Designing a nanobody against a bacterial helix-turn-helix protein

Our target was a helix-turn-helix protein from the Micromonosporaceae, and the sequence used may be just one domain of it. The binding site lay mostly on helices, with neighbouring loops, and it mixed hydrophobic side chains with polar and charged ones.

The target sequence: MLEHFAEELRLARATAGMSQAALAEALSYSGALVAKVETSERRPSLDFARRCDAVFQADGRFERIQRRISRETVVPWFRDWAGIEQETTALRWFEPLCVPGLLQTEGYARALLTGGGLFAPDEIEQQVSTRLDRQALLARDRPPLLTALIDEHVLRRTVGGPEVMREQIQHLVKLGSAFPRVRIQVVPTSAGAYVGLGGPFVIASAASGKVCLVPVRLLG

The starting nanobody: QVQLVESVGGLVQPGDSLRLSCAASGPYFEMLNVAWFRQVPGKEREFVSHIRYNDKTQYADSVEGRFTISRDSAKRTVYLQMNTLAPEDTAAYYCAAVVSFRRTLVKPSQYASWGQGTLVTVSS

A model of the two together, with the target as the first chain:
């Protein structure tokens, strides 16, 4: 999506007959920033995208692209990470489709996101990086109690080939044995219907007693 | 919070061996990735070796074949056996640790906890 925004911006600017400097003046941004957005070196802000729509009369086109960039890059649940980290005492993760993102190896996460076909290579690497960085939650001084209910079929699907999947399964076993506050449970097919069949979600509990239901973003 | 304490280094002659240890206190030793970095004054910290939580190892090209990293879970200690030392191995050696599931952990910025460092001098 980042490159898509850059190309649409280049095309709109060329169609309007504007230099990067002229566009920067019209947007009230620096020429350096415009150049970096057009080369996909910087992310457009929502404000930047809205101003592009106004300058080019694009009927919200740039804002819609930008909103997809934001969704694909940062899960809203994790945007306030420091505040959520300090308040969260328990996470209950119901996952019928893939290994929960907090429990994914790098190889599994990359294979899963690559196979989805929805992301460019640089977007995949950024999503992998963000997901792996989030896992610091497990290592903080007072980590939340993480209970992951993983559907049996998640473990039977070979993601990334046998070696990647074997490493991922071994990783789940090690997490469950090494982290006393990580509990991994498998929902067998014989259990029939359960709440996870409605799609993945996370229930986050805070020390204050607040409880939040958080939808899991695409692929964990 | 993980705390790391390195052994005392030393002054050795070319060709000698030396073993450094890094004792870890704090939670989740079994899930720690532990690395050794070294630094010569005026230069950036250089990756030497790491041992990942799953016991896979990696070495910088300059030390591969001469250095061996290992872990003793009972003692909560990571060792760096340095054989065939040469004057270019003279540096301050730092132990570093992080809980991470990445396969490649060769940059200092990837590590959360650091020891105080220990000096190894190989006489010229």
């Amino acid at each position: 999506m980042l490159e898509h925004f850059a190309e649409e911006l280049r095309l709109a600017r060329a169609t309007a007959g504007m230099s990067q400097a002229a566009l920067a003046e019209a947007l009230s941004y620096s020429g350096a920033l415009v150049a970096k957005v057009e080369t996909s070196e910087r992310r457009p802000s929502l404000d930047f995208a809205r101003r592009c729509d106004a300058v080019f009369q694009a009927d919200g086109r740039f804002e819609r692209i930008q909103r997809r960039i934001s969704r694909e890059t940062v899960v809203p649940w994790f945007r306030d990470w420091a505040g959520i980290e300090q308040e969260t005492t328990a996470l209950r993760w119901f996952e019928p489709l893939c290994v929960p993102g907090l429990l994914q190896t790098e190889g599994y996460a990359r294979a899963l996101l690559t196979g989805g076909g929805l992301f460019a290579p640089d977007e995949i690497e950024q999503q992998v990086s963000t997901r792996l960085d989030r896992q610091a939650l497990l290592a903080r001084d007072r980590p939340p109690l993480l209970t992951a209910l993983i559907d049996e079929h998640v473990l039977r699907r070979t993601v990334g080939g046998p070696e990647v999947m074997r490493e991922q399964i071994q990783h789940l076993v090690k997490l469950g044995s090494a982290f006393p506050r990580v509990r991994i449970q498998v929902v067998p097919t014989s259990a029939g219907a359960y709440v996870g069949l409605g799609g993945p979600f996370v229930i986050a509990s805070a020390a204050s007693g607040k409880v939040c239901l958080v939808p899991v973003r695409l692929l964990g | 919070q993980v705390q790391l304490v390195e052994s005392v280094g030393g002054l050795v002659q070319p060709g000698d061996s030396l073993r450094l240890s890094c004792a870890a206190s704090g939670p989740y030793f079994e899930m720690l990735n532990v690395a050794w970095f070294r630094q010569v004054p005026g230069k950036e910290r250089e990756f030497v070796s790491h041992i990942r939580y799953n016991d896979k190892t990696q070495y910088a090209d300059s030390v591969e074949g001469r250095f061996t990293i290992s872990r003793d879970s009972a003692k909560r200690t990571v060792y760096l056996q340095m054989n065939t030392l040469a004057p270019e191995d003279t540096a301050a050696y730092y132990c570093a640790a992080v809980v991470s599931f990445r396969r490649t952990l060769v940059k200092p910025s990837q590590y959360a906890s650091w020891g105080q460092g220990t000096l190894v001098t190989v006489s010229s």

Every structure and binding outcome here was predicted by computer, and none was measured. Numbering runs sequentially along each chain and follows no antibody convention.

At the start, the nanobody's CDR1 loop rested Tyr28 and Met31 around target Phe179, while Tyr53 in CDR2 met target His171 and Lys174. CDR3 contributed Val99, Phe101, Arg102 and Arg103. Each candidate was made from the best design so far and compared with it.

The first candidate carried R103N, in CDR3, and its predicted affinity was higher. Arg103 had formed a salt bridge with target Glu167 and a backbone hydrogen bond to target Glu106. Asparagine gave up the salt bridge, kept the hydrogen bond and settled against Glu106. A compact polar side chain may have suited this spot better than a long, flexible one, even without the charge pairing. R103N was carried forward.

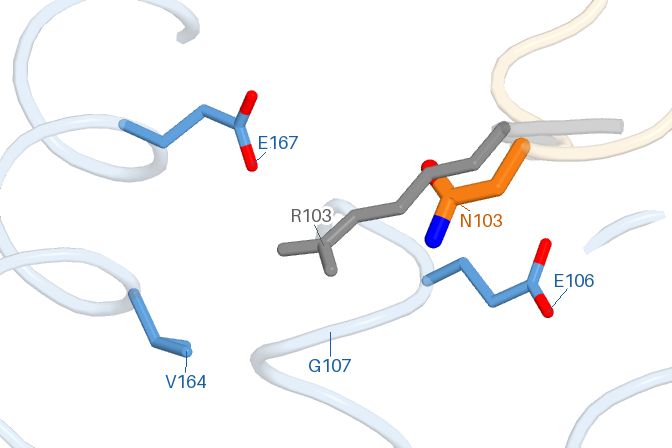
R103N, with the old side chain in gray, the new one in orange, and target Glu106, Gly107, Val164 and Glu167 in blue. Dashes in these pictures mark polar contacts in a single prediction; some don't hold up in repeat predictions, and the text doesn't count them.

Next came V99Y and F101L together, both in CDR3, and the pair ranked higher. Val99 had touched only Ala139 on the target, whereas tyrosine also reached Leu138 and Phe179, a hydrophobic patch well suited to a ring. At position 101, leucine kept phenylalanine's contacts with target Gln135 and His171, left Leu138 and Leu175, and picked up Thr105. CDR2 adjusted too: its Tyr53 lost its hold on target His171 and traded packing against Lys174 for a backbone hydrogen bond, and both binder Tyr53 and Asn54 gained hydrogen bonds to target Glu167. We cannot divide the credit between the substitutions, and both were kept.

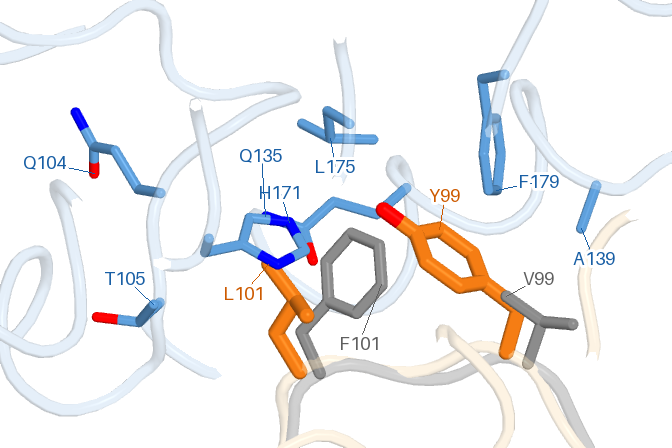
V99Y and F101L among target Thr105, Gln135, Ala139, His171, Leu175 and Phe179.

Y99W enlarged the new ring and came out behind in the prediction. Tryptophan retained tyrosine's contacts with target Leu138, Ala139 and Phe179 and added Leu175, but binder Met31 lost its packing against target Ala178 and Phe179. The extra bulk may have crowded a neighbour sharing the same patch. Tyr99 stayed.

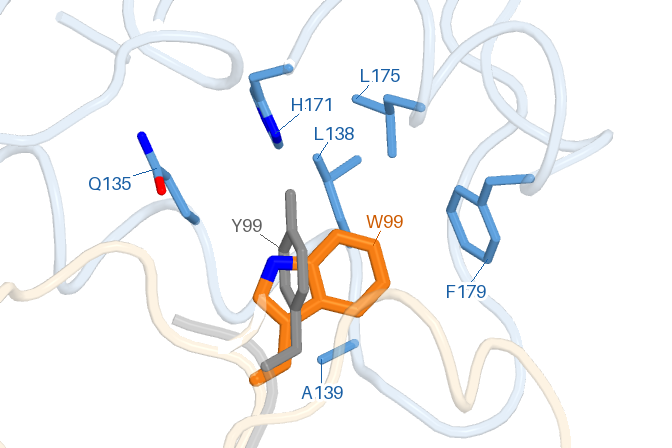
Y99W beside target Leu138, Ala139, Leu175 and Phe179.

A candidate combining Y28D in CDR1 with L101H in CDR3 ranked far lower. Tyr28 had lain against target Phe179, and Leu101 against target Thr105, Gln135 and His171. The altered nanobody could not be placed reliably on the target, so there were no new contacts to read. Putting charged or polar groups where largely nonpolar side chains had packed was plausibly costly, though either substitution could have been responsible. Both were dropped.

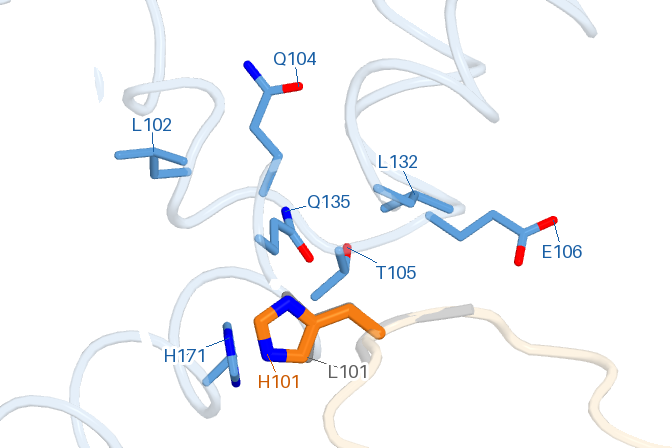
L101H with target Thr105, Glu106, Leu132, Gln135 and His171.

Y28S, tried alone, was predicted to weaken binding. Serine still touched target Phe179, as tyrosine had, so the contacts alone did not explain the loss. A reasonable inference is that a small polar side chain offered the phenylalanine much less surface than an aromatic ring did. The design kept Tyr28.

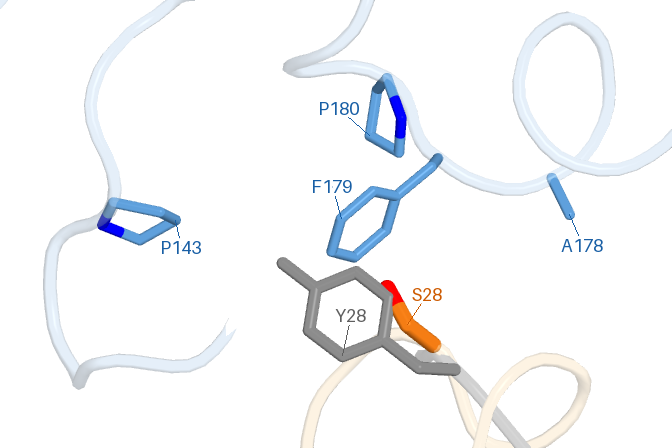
Y28S near target Pro143, Ala178, Phe179 and Pro180.

With Y99G, predicted affinity was far lower. Glycine removed the ring that had covered target Leu138, Ala139 and Phe179, and no dependable binding arrangement emerged. It may also have made CDR3 more flexible. Taken with the tryptophan result, this suggested that position 99 needed enough bulk to cover the patch, but not too much. Tyrosine remained.

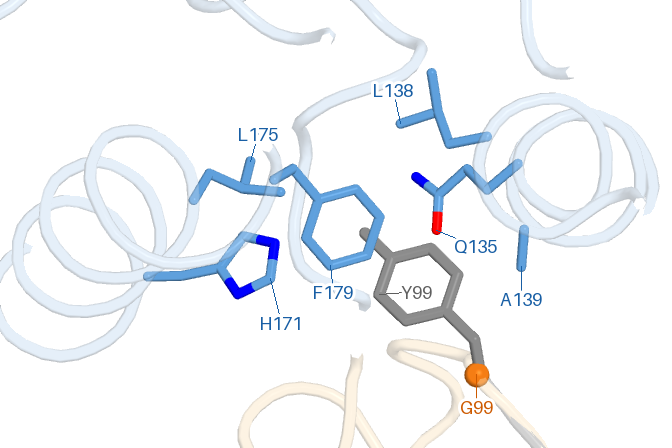
Y99G laid onto the earlier design's pose, with target Leu138, Ala139, His171 and Phe179.

Over in CDR2, Y53W came out ahead in the prediction. Tyr53 had made a hydrogen bond to target Glu167 and a backbone hydrogen bond to target Lys174. Tryptophan lost the former, preserved the latter and spread across Glu167, Gln170, His171 and Lys174, along one face of a target helix. Elsewhere, binder Arg52 gained a salt bridge with target Glu167, and binder Tyr99 a hydrogen bond to target His171. Polar residues also present carbon surfaces, and the broad indole ring probably made good use of them while its neighbours satisfied the glutamate. This became the best design so far.

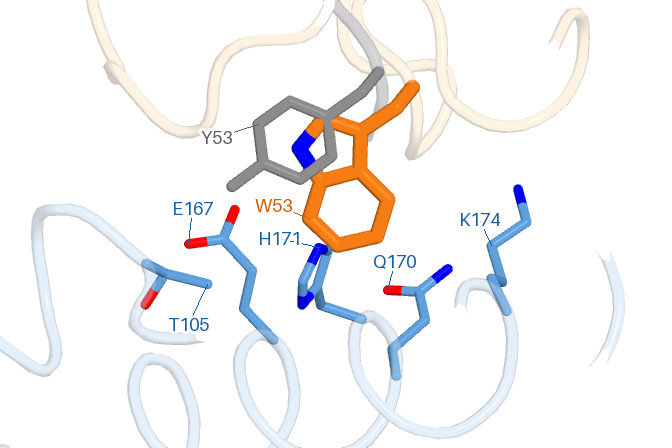
Y53W against target Glu167, Gln170, His171 and Lys174.

Another tryptophan substitution, E30W in CDR1, was expected to hurt. Glu30 had only grazed target Lys174 and Ala178, and tryptophan rested on Ala178 alone. These contacts gave no clear reason for the setback. Perhaps an alanine could bury little of so large a ring, or the glutamate had felt some attraction to the lysine. Glu30 was retained.

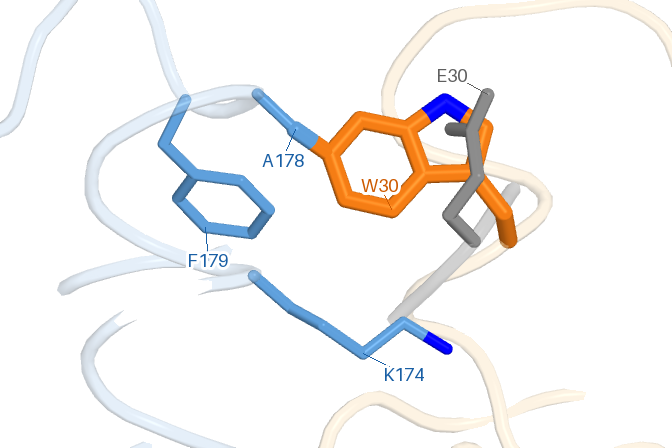
E30W next to target Lys174, Ala178 and Phe179.

Back in CDR3, L101Y ranked far lower. In the best design so far, Leu101 sat against target Thr105 and His171 and shared a main-chain hydrogen bond with target Glu106. Tyrosine kept that bond and the His171 contact but exchanged Thr105 for Gln135. Farther away, binder Gln1 lost its hydrogen bond and packing with target Asp141, and binder Arg52 lost its salt bridge to target Glu167. The longer, rigid side chain may have shifted how the whole nanobody sat. Leucine stayed.

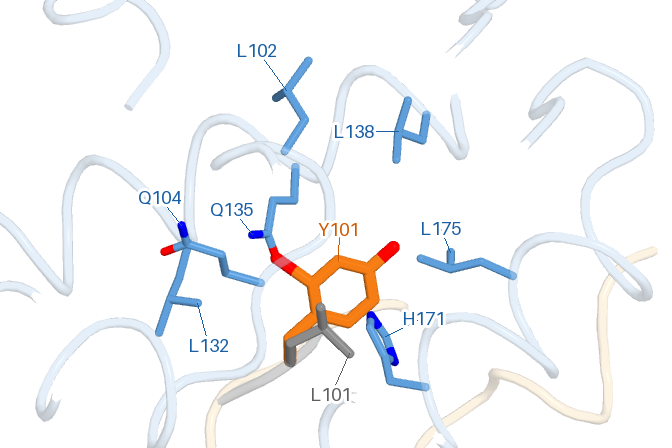
L101Y surrounded by target Leu132, Gln135, Leu138, His171 and Leu175.

Pairing L101I with N103Y gave a lower predicted affinity. Isoleucine added target Leu132 and Gln135 to leucine's contacts but lost the main-chain bond to Glu106. Tyr103 preserved what asparagine had done and also packed against target Gly107 and Glu167, hydrogen bonding to the glycine's backbone and to the glutamate. Meanwhile, binder Gln1 let go of target Asp141, and binder Met31 of target Ala178. Richer local contacts thus came with losses elsewhere, and neither substitution was kept.

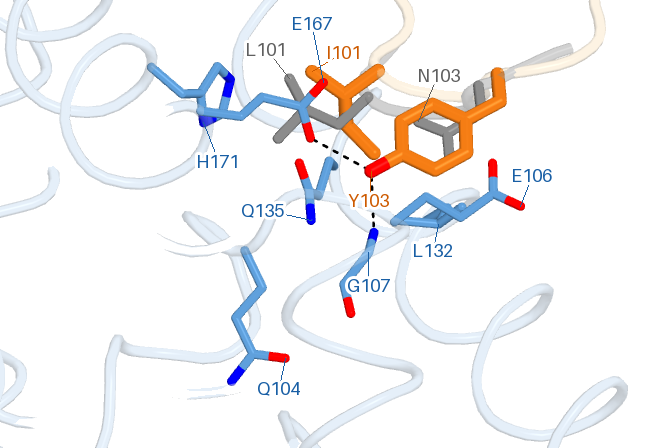
L101I and N103Y with target Glu106, Gly107, Leu132, Gln135, Glu167 and His171.

S109E, farther along CDR3, left predicted binding essentially unchanged. Neither serine nor glutamate made lasting contact with the target, so the added charge presumably faced solvent. It was not adopted.

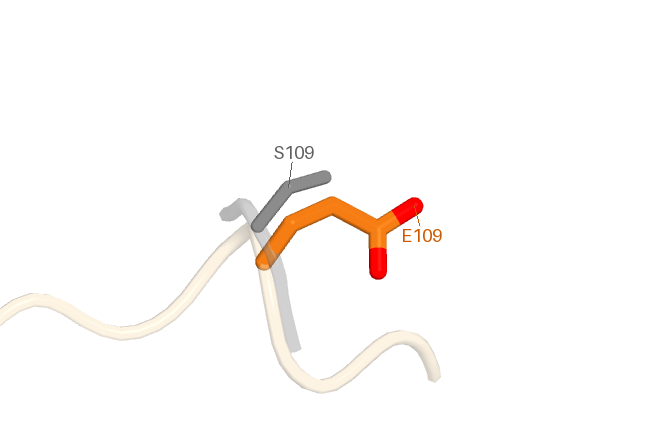
S109E, with no target residue close enough to be drawn.

L101I by itself was predicted to weaken binding. Isoleucine held on to target Thr105 and His171 and reached Leu132, but the main-chain bond to Glu106 was again missing. Binder Met31 also lost target Ala178, and binder Tyr99 lost target Leu138. Isoleucine is the same size as leucine but branches closer to the backbone, so shape seems to have mattered here as well as bulk. Leu101 remained in place.

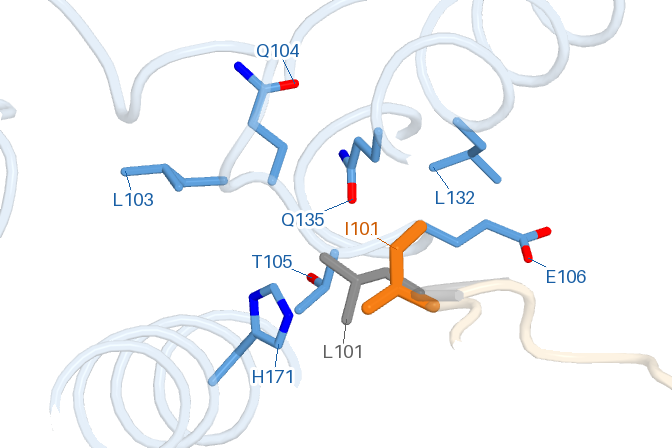
L101I beside target Thr105, Glu106, Leu132 and His171.

Y28R and E30K, made together in CDR1, came out far behind in the prediction. By this stage Tyr28 lay against target Ala139 and Phe179, with Glu30 at the fringe of target Lys174 and Ala178. The candidate yielded no trustworthy bound structure. Losing the ring and bringing positive charges near the target's lysine were both plausible causes, but their effects could not be separated. The pair was discarded.

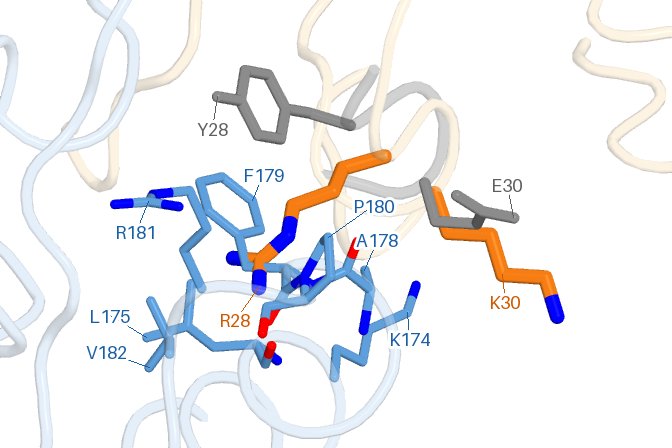
Y28R and E30K laid onto the earlier design's pose, near target Lys174, Ala178, Phe179 and Arg181.

The candidate with Q58K, in CDR2, ranked about level with the best design so far. Neither side chain engaged the target steadily. Binder Gln1 lost its hydrogen bond to target Asp141, which suggested that this bond alone counted for little. The design kept Gln58.

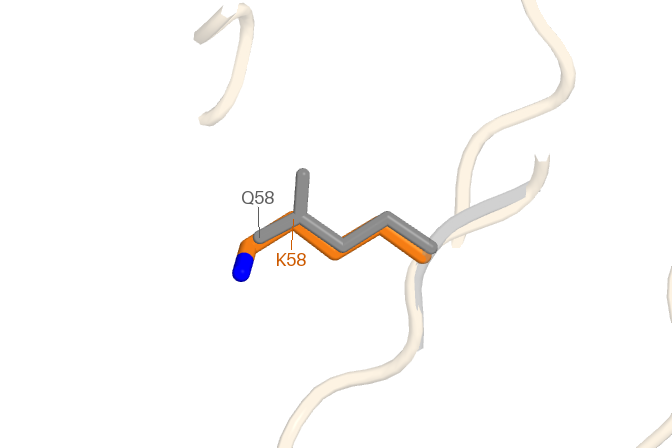
Q58K, with no target residue near enough to appear.

A112Q, in CDR3, made no appreciable difference to predicted affinity. Glutamine, like alanine, found no steady partner on the target, and although binder Glu30 now leaned on target Ala178, that brought no evident benefit. The substitution was left out.

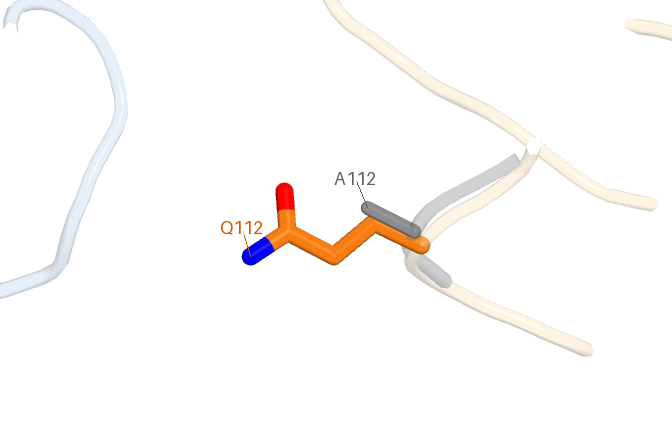
A112Q, with no target residue within drawing range.

The best design overall therefore carried Y53W, V99Y, F101L and R103N. It ranked far higher than the starting nanobody, and its interface was predicted with confidence.

Its sequence: QVQLVESVGGLVQPGDSLRLSCAASGPYFEMLNVAWFRQVPGKEREFVSHIRWNDKTQYADSVEGRFTISRDSAKRTVYLQMNTLAPEDTAAYYCAAVYSLRNTLVKPSQYASWGQGTLVTVSS

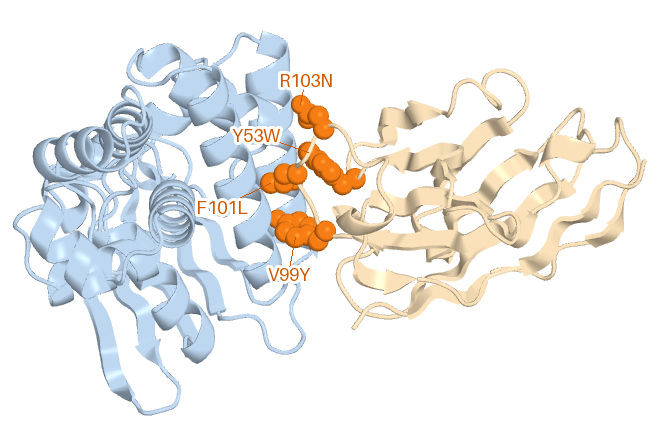
The final complex, with the target in pale blue, the binder in pale orange, and the side chains from Y53W, V99Y, F101L and R103N as orange spheres.

So what did this target want from a binder? The predictions favored aromatic and hydrophobic cover around target Leu138, Ala139 and Phe179, supplied by binder Tyr28, Met31 and Tyr99. They favored a broad tryptophan at binder position 53, lying along the target helix from Glu167 to Lys174, and leucine at 101, with its backbone bonded to target Glu106. Polar partners surrounded this core: binder Arg52 and Asn54 met target Glu167, a compact Asn103 met target Glu106, and binder Arg102, which was never varied, met target Ser129, Leu132 and Asp133.

The predictions argued against glycine or tryptophan at binder position 99, tyrosine or isoleucine at 101, tryptophan at 30, and giving up the ring at 28. Substitutions away from the contact surface, at 58, 109 and 112, offered no clear gain. Above all, the predictions favored side chains that fitted their own patch while leaving the rest of the interface well seated.